# Reviewing mutations in a minibinder for an IS200/IS605 family transposase

The target, a bacterial IS200/IS605 family transposase: MENANKSSSNAVYNIKLHIVLVTKYRRETLTPELLDYLKEAFADCLAAWRCNLVEFGGEPDHVHLLVDIHPALDISVLINNLKTASARRARNRFTEHIAAFYKKPQFWHRAYFVGSVGGVTLETVRAYVDAQGTEEHARKTVAKANGSGSPITRPPA

The starting binder, 84 residues long: NPNEPVLIEIRPKRNSLGEPKWLAEMLNQVPAQWAASDDLEELVEALGHRYRGRMLEILLHQDGRETILIARGEDILDVFRRSQ

In silico complex, binder last:
């Protein structure tokens, strides 16, 4: 089955993407200790979605993640979950520190950036992104997210 | 190439939950890149910041209309706001 074709792609290989998240207002909130904790939070969240955090790095006002994701997963849903789960965990662990920067329940900028890895063409990325949000892709994404339990409601210890 | 404008196409799209979001594709960047936000103004602001010092040419698809915004990254948010 997985060896049968390349066009129908029953071979399940993860896609590698670079994701950049920026702190709200680009405030320099991210200390080394907070970055170490965020790395753990992102890794846990990705694992709950059956994905993998390959590399992590950060500056005081942004993080970059290299992730392996399942090709059927809706990237926007995953990233929104990553942002929400990591911000919640960060506020719980670093409450006073984060309160010094944000008076409202804010942490991440609303916009995020994604880059492909390797020689992937714009046409390939466009086709993949355009497949996101279709009814068929939506059913697959929701089933995979719910099948592992909600990552938002099952934070790792 | 820092001397070329950053060519960007912004269009609406829904995620798998049906929620609206905005997609920006950077048409002439290598490797292939995009950005997304559920807020158009914040998306334009983020693009301006990322590409400070560069000329941006944005094709904006909004409400069935196409608008072309041309400015330096530092100025693109103001140009966007005037186009609204």

The binder's third strand pairs with the target strand running from Tyr112 to Ser116. Its first helix faces target Phe113 and a basic patch formed by Lys24, Arg26 and Arg110. Other binder residues reach the target's Asp74–Val77 stretch and the region from Leu122 to Gln132.

All structures and effects on binding described here are computed, not measured. Each variant is compared with the parent sequence, the best design so far, and mutations always refer to the binder.

## Ser16→Ile, Ala36→Asp, Glu42→Leu

Ser16 hydrogen-bonds through its backbone to target Asp74, Ala36 pairs with target Tyr112, and Glu42 forms a salt bridge with target Lys24. The predicted verdict is a severely impaired binder. No reliable pose emerges. Burying a charge at the strand junction or losing the salt bridge could each be responsible.

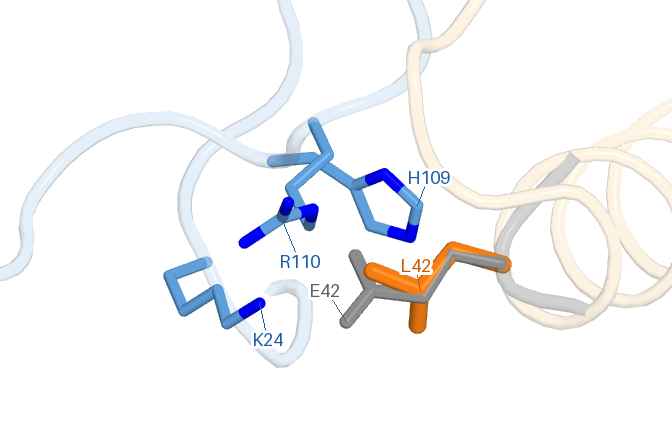
Glu42→Leu is overlaid near target Lys24, His109 and Arg110, with the old side chain gray, the new one orange and target residues blue. The close-ups each come from a single predicted structure, whose polar contacts are dashed; the text counts only contacts that most of the models share.

## Glu25→Val, Pro31→Lys, Glu45→Asp

Glu25 pairs with target Arg126, Pro31 grazes target Ser116, and Glu45 binds target Arg26 and His109. The model suggests that these mutations leave affinity lower than before. Val25 cannot form a salt bridge, Lys31 finds no steady partner, and the shorter Asp45 keeps Arg26 but loses His109. The missing polar contacts may explain the decline.

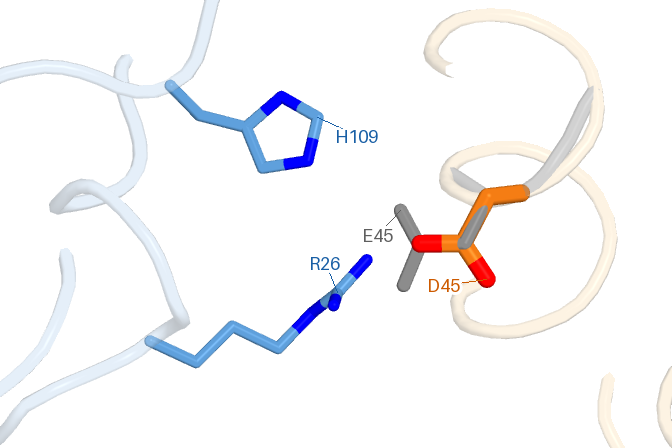
Glu45→Asp is overlaid beside target Arg26 and His109.

## Glu25→Asp, Leu27→Lys, Glu45→Ser

Glu25 and Glu45 pair with target Arg126 and Arg26 respectively, while Leu27 rests on target Leu122. The new combination probably improves binding, according to the model, and becomes the parent sequence.

Asp25 keeps the salt bridge, though it lies near the like-charged target Asp130. Lys27 only brushes target Arg126, Ser45 has no steady contact, and binder Glu9 loses its bridge to that arginine. These contacts do not explain the gain.

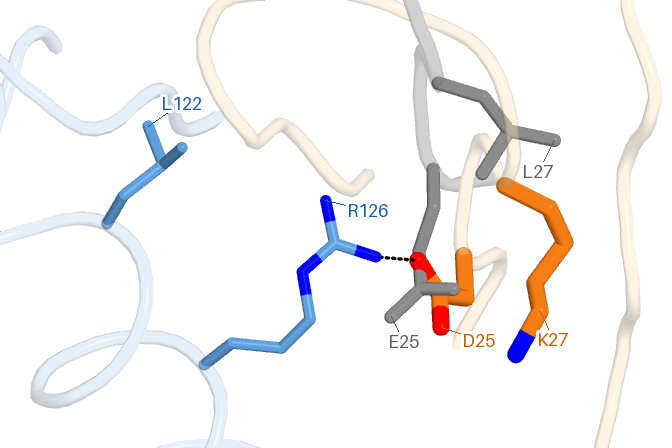
Glu25→Asp and Leu27→Lys are shown with target Leu122 and Arg126.

## Trp34→Leu, Glu42→Tyr, His49→Glu

Trp34 covers target Val114, Val125 and Val129, Glu42 binds target Lys24 and His109, and His49 hydrogen-bonds to target Arg26. With the three mutations in place, the binder appears in the model to underperform the parent sequence badly. It has no dependable pose. Leucine may be too small to replace the indole, but the two helix mutations could matter as much.

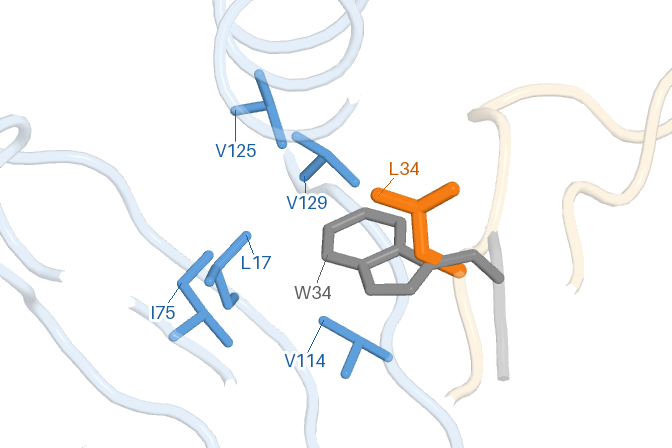
Trp34→Leu is overlaid among target Leu17, Ile75, Val114, Val125 and Val129.

## Ala32→Ser, Trp34→Tyr, Arg50→Lys

Ala32 and Trp34 make backbone hydrogen bonds to target Ser116 and Val114, and Arg50 lies against target Phe113. For this variant, the predicted strength of binding shrinks sharply.

The pose shifts, keeping the backbone pairing. Ser32 adds a hydrogen bond to target Arg126, Tyr34 trades target Val129 for Leu122, and binder Asn15 leaves target Val77. Lys50 still touches the phenylalanine, but perhaps stacks less well than a flat guanidinium group.

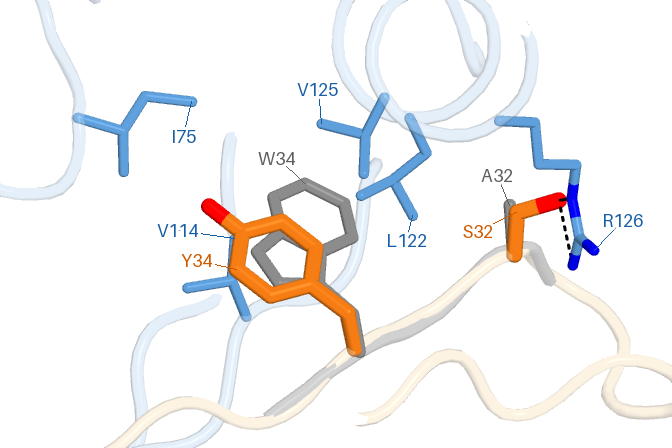
Trp34→Tyr and Ala32→Ser are overlaid near target Val114, Leu122, Val125 and Arg126.

## Lys21→Tyr, Ala32→Ser, Trp34→Tyr

The same two mutations at the paired edge now accompany a change to Lys21, which rests on target Ser76. The computed verdict is an equivalent binder, and the parent sequence stays.

In a shifted pose, Tyr21 packs against target Ser76, binder Asn15 gains a hydrogen bond to it, and Tyr34 touches target Val125. The contrast with the previous variant suggests that keeping Arg50 helps, that Tyr21 compensates for a loss, or both.

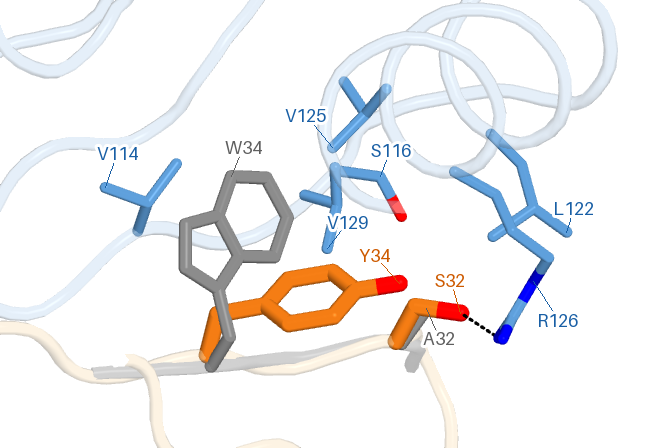
Trp34→Tyr and Ala32→Ser are overlaid near target Val114, Ser116, Leu122 and Val125.

## Leu17→Phe, Lys21→Glu, Leu47→Lys

Binder Leu17 packs against target Val77 and Thr153, Lys21 meets target Ser76, and Leu47 scarcely reaches target Phe113. The model suggests that this set leaves affinity far lower than before. No trustworthy pose is found. Lys47 might disturb the binder's own helix packing, although a bulkier loop residue or the charge reversal could also contribute.

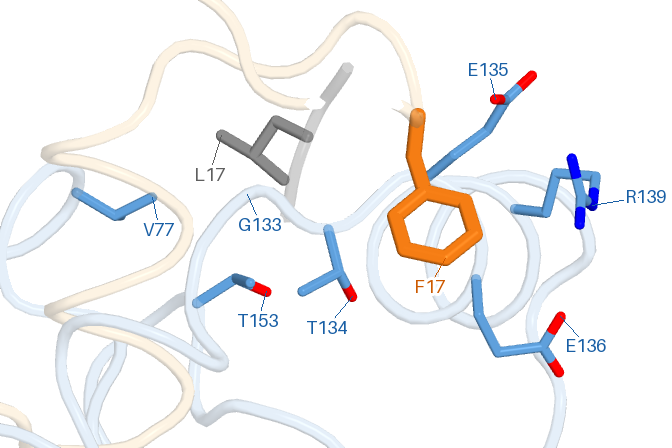
Leu17→Phe is overlaid near target Val77, Thr134 and Thr153.

## Lys13→His, Ala32→Asn, Glu42→Arg

Lys13 grazes target Asp130 and Gln132, Ala32 pairs with target Ser116, and Glu42 bridges to target Lys24. These mutations probably impair binding severely, as the prediction yields no credible complex. Arg42 would bring positive charge into an already basic patch, making repulsion a plausible cause.

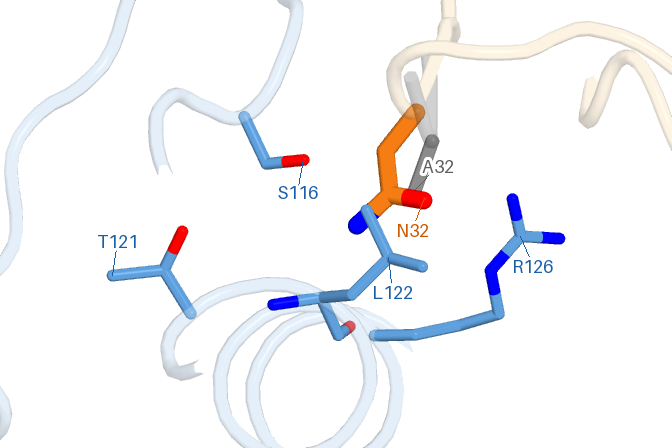
Ala32→Asn is overlaid beside target Ser116, Thr121, Leu122 and Arg126.

## Arg14→Asn, Ser37→Asp, Glu42→Phe

Arg14 makes a backbone hydrogen bond to target Gly133, Ser37 rests on target Ala111, and Glu42 engages target Lys24, His109 and Arg110. With these mutations in place, the modelled binder falls far short of the parent sequence. Its placement is again uncertain. Every replacement of Glu42 has ended this way, which points to a need for the acid, though none was tested alone.

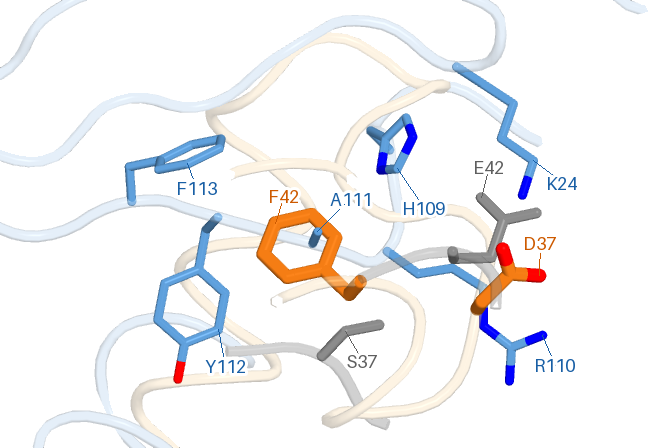
Glu42→Phe and Ser37→Asp are overlaid near target Lys24, His109, Arg110 and Ala111.

## Lys13→His, Gln33→Met, Ala35→Trp

Lys13 lies at the fringe near target Asp130, Gln33 brushes target Val114, Gly115 and Arg126, and Ala35 sits against target Phe113. For this variant, the expected strength of binding drops steeply.

His13 has no steady partner. Met33 and Trp35 both reach target Phe113, but the pose moves and binder Ala46 loses that ring. Despite new hydrogen bonds to target Ser76 and Asn80, contacts from binder Asn15 to Val77 and Lys21 to Ser76 disappear. The added bulk may displace the helix.

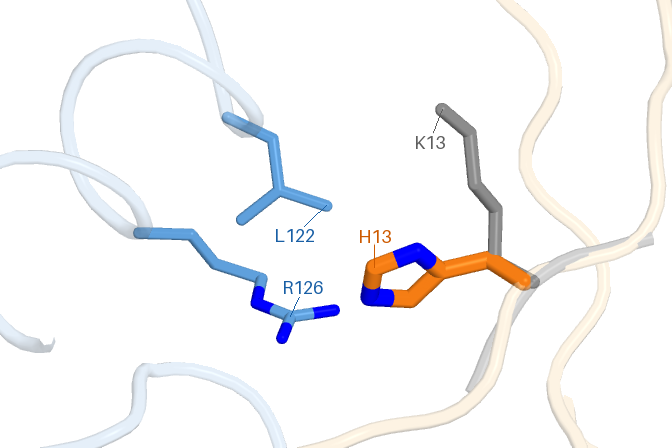
Lys13→His is overlaid with target Leu122 and Arg126 in view.

## Lys21→Tyr, Trp34→Tyr, Ser45→Glu

Lys21 touches target Ser76, Trp34 covers the target's valine cluster, and Ser45 makes no steady contact. The predicted verdict is an improved binder, which becomes the parent sequence.

The pose shifts. Tyr21 keeps target Ser76 and hydrogen-bonds to target Arg126, while binder Asn15 also engages Ser76. Tyr34 retains its backbone pairing, packs against target Leu122 and Glu123, and hydrogen-bonds to the latter's backbone. Glu45 recovers target Arg26 and His109. Both tyrosines appeared earlier without a gain, alongside Ser32 and Ser45, so the benefit may depend on the combination.

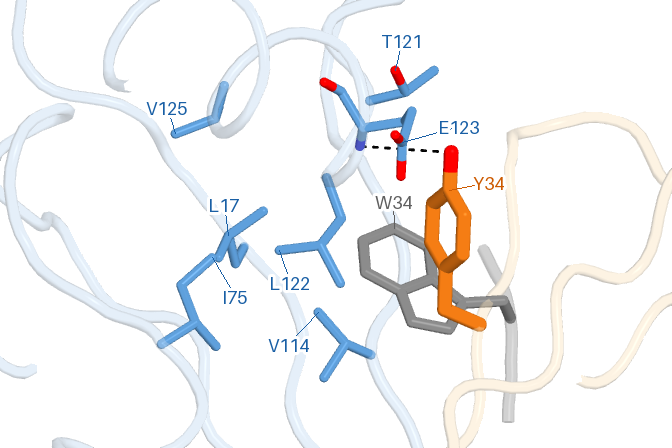
Trp34→Tyr is shown among target Val114, Leu122, Glu123 and Val125.

## Arg14→Asp, Leu23→Asp, Tyr34→Lys

Arg14 now lacks a steady partner, Leu23 skims target Glu123 and Arg126, and Tyr34 packs against target Leu122 and Glu123. The model suggests that these mutations leave affinity much lower than before.

Neither aspartate holds a contact, and Lys34 keeps only its backbone pairing. As the pose shifts, binder Glu45 loses its bridge to target Arg26. Removing the aromatic ring is a likely contributor.

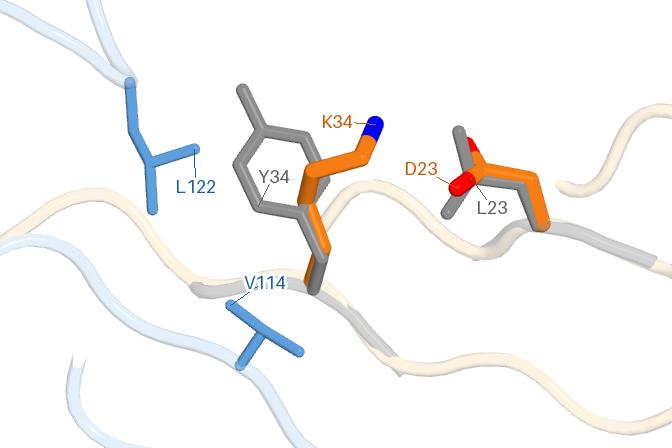
Tyr34→Lys and Leu23→Asp are overlaid near target Val114 and Leu122.

## Ala32→Ser, Asp63→Asn, Arg82→Lys

Ala32 pairs with target Ser116 and touches target Thr121, whereas Asp63 and Arg82 make no steady target contact. In the prediction, this set probably makes no difference to binding, and the parent sequence stays. The pose shifts and Ser32 retains only glancing contacts, while the other two remain unengaged. Serine seems tolerable here, with no evident advantage.

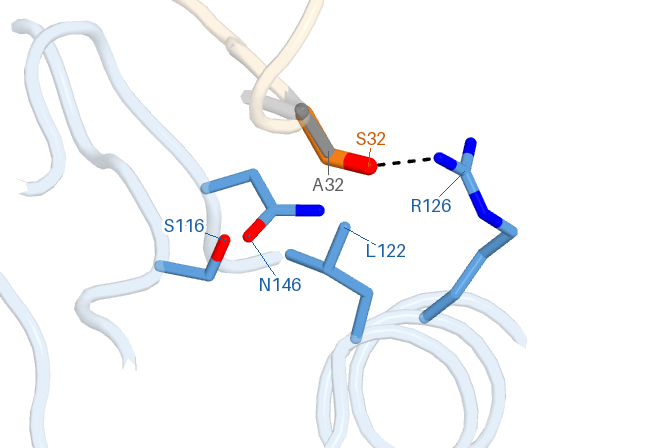
Ala32→Ser is overlaid near target Ser116, Leu122 and Arg126.

## Glu19→Ile, Glu57→Asp, Ile68→Leu

Glu19 just reaches target Asn80, and Glu57 and Ile68 have no steady target partners. With these mutations in place, the binder is predicted to match the parent sequence, which is retained. None of the new residues holds a contact, although a pose shift brings binder Ala32 against target Val125. These positions seem to contribute little directly.

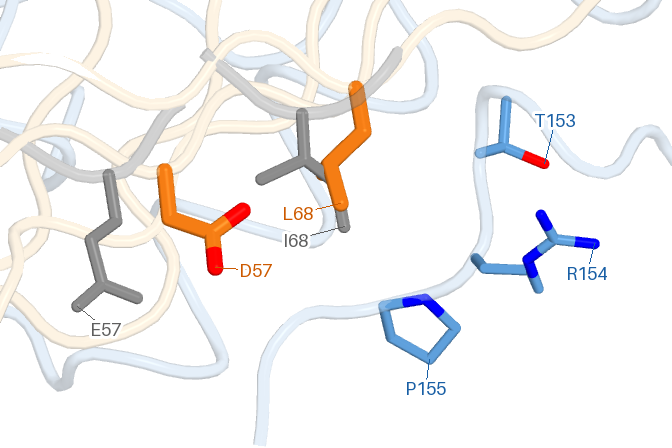
Ile68→Leu and Glu57→Asp are shown with target Thr153, Arg154 and Pro155.

## Ala36→Arg, Leu43→Lys, Arg65→Trp

Ala36 pairs with and packs against target Tyr112, Leu43 grazes target Ala111, and Arg65 has no steady target contact. For this variant, the computed strength of binding shrinks drastically. No convincing pose remains. Both charged replacements of Ala36 have coincided with this result, suggesting a snug site, though Lys43 could also disrupt the binder's core.

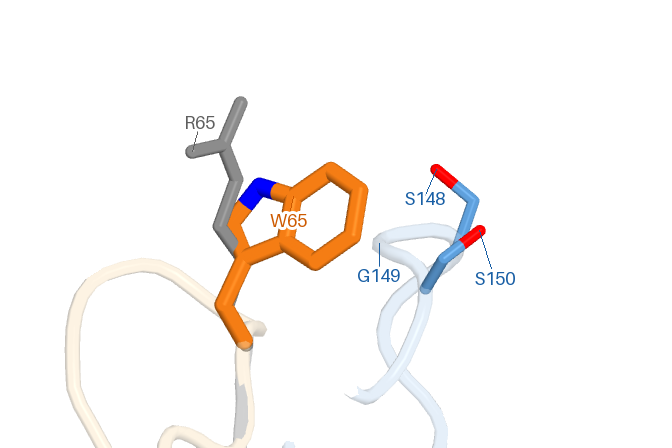
Arg65→Trp is overlaid near target Ser148, Gly149 and Ser150.

## What this target wants

The best design overall comes from the Lys21→Tyr, Trp34→Tyr, Ser45→Glu variant: NPNEPVLIEIRPKRNSLGEPYWLADMKNQVPAQYAASDDLEELVEALGHRYRGRMLEILLHQDGRETILIARGEDILDVFRRSQ

It differs from the start by Lys21→Tyr, Glu25→Asp, Leu27→Lys and Trp34→Tyr. Its interface is confidently modelled, and its predicted binding is far better than the starting binder's.

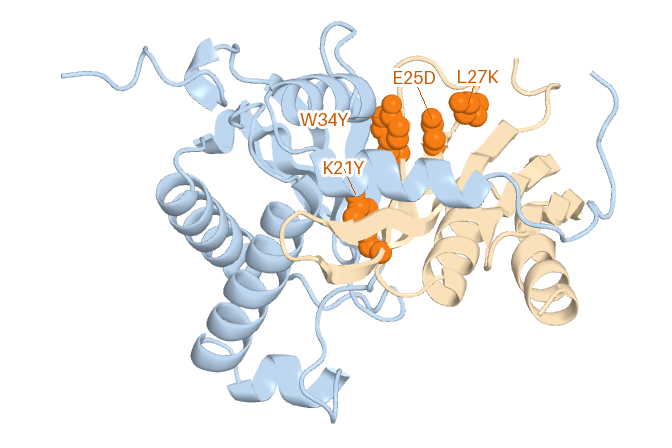
The whole final complex shows the target in pale blue, the binder in pale orange and side chains that differ from the start as orange spheres.

The predictions favor an edge strand in which binder positions 32, 34 and 36 pair with target Ser116, Val114 and Tyr112. They favor small side chains at 32, 35 and 36, and an aromatic ring at 34. Tyrosine there, together with Tyr21, offers both packing and hydrogen bonds to the target helix bearing Glu123 and Arg126.

Against the target's basic patch, the favored arrangement has binder Asp38 pairing with Arg110, Glu42 with Lys24, and Glu45 and His49 with Arg26, although one improved variant does without Glu45. Binder Ala46 and Arg50 cover target Phe113, while binder Asn15, Ser16 and Leu17 hold the target's Asp74–Val77 stretch.

The predictions argue against replacing binder Glu42, removing the ring at 34, adding bulk or charge at 35 and 36, or putting lysine in place of Leu43 or Leu47. Because every variant combines mutations, each of these preferences remains an inference.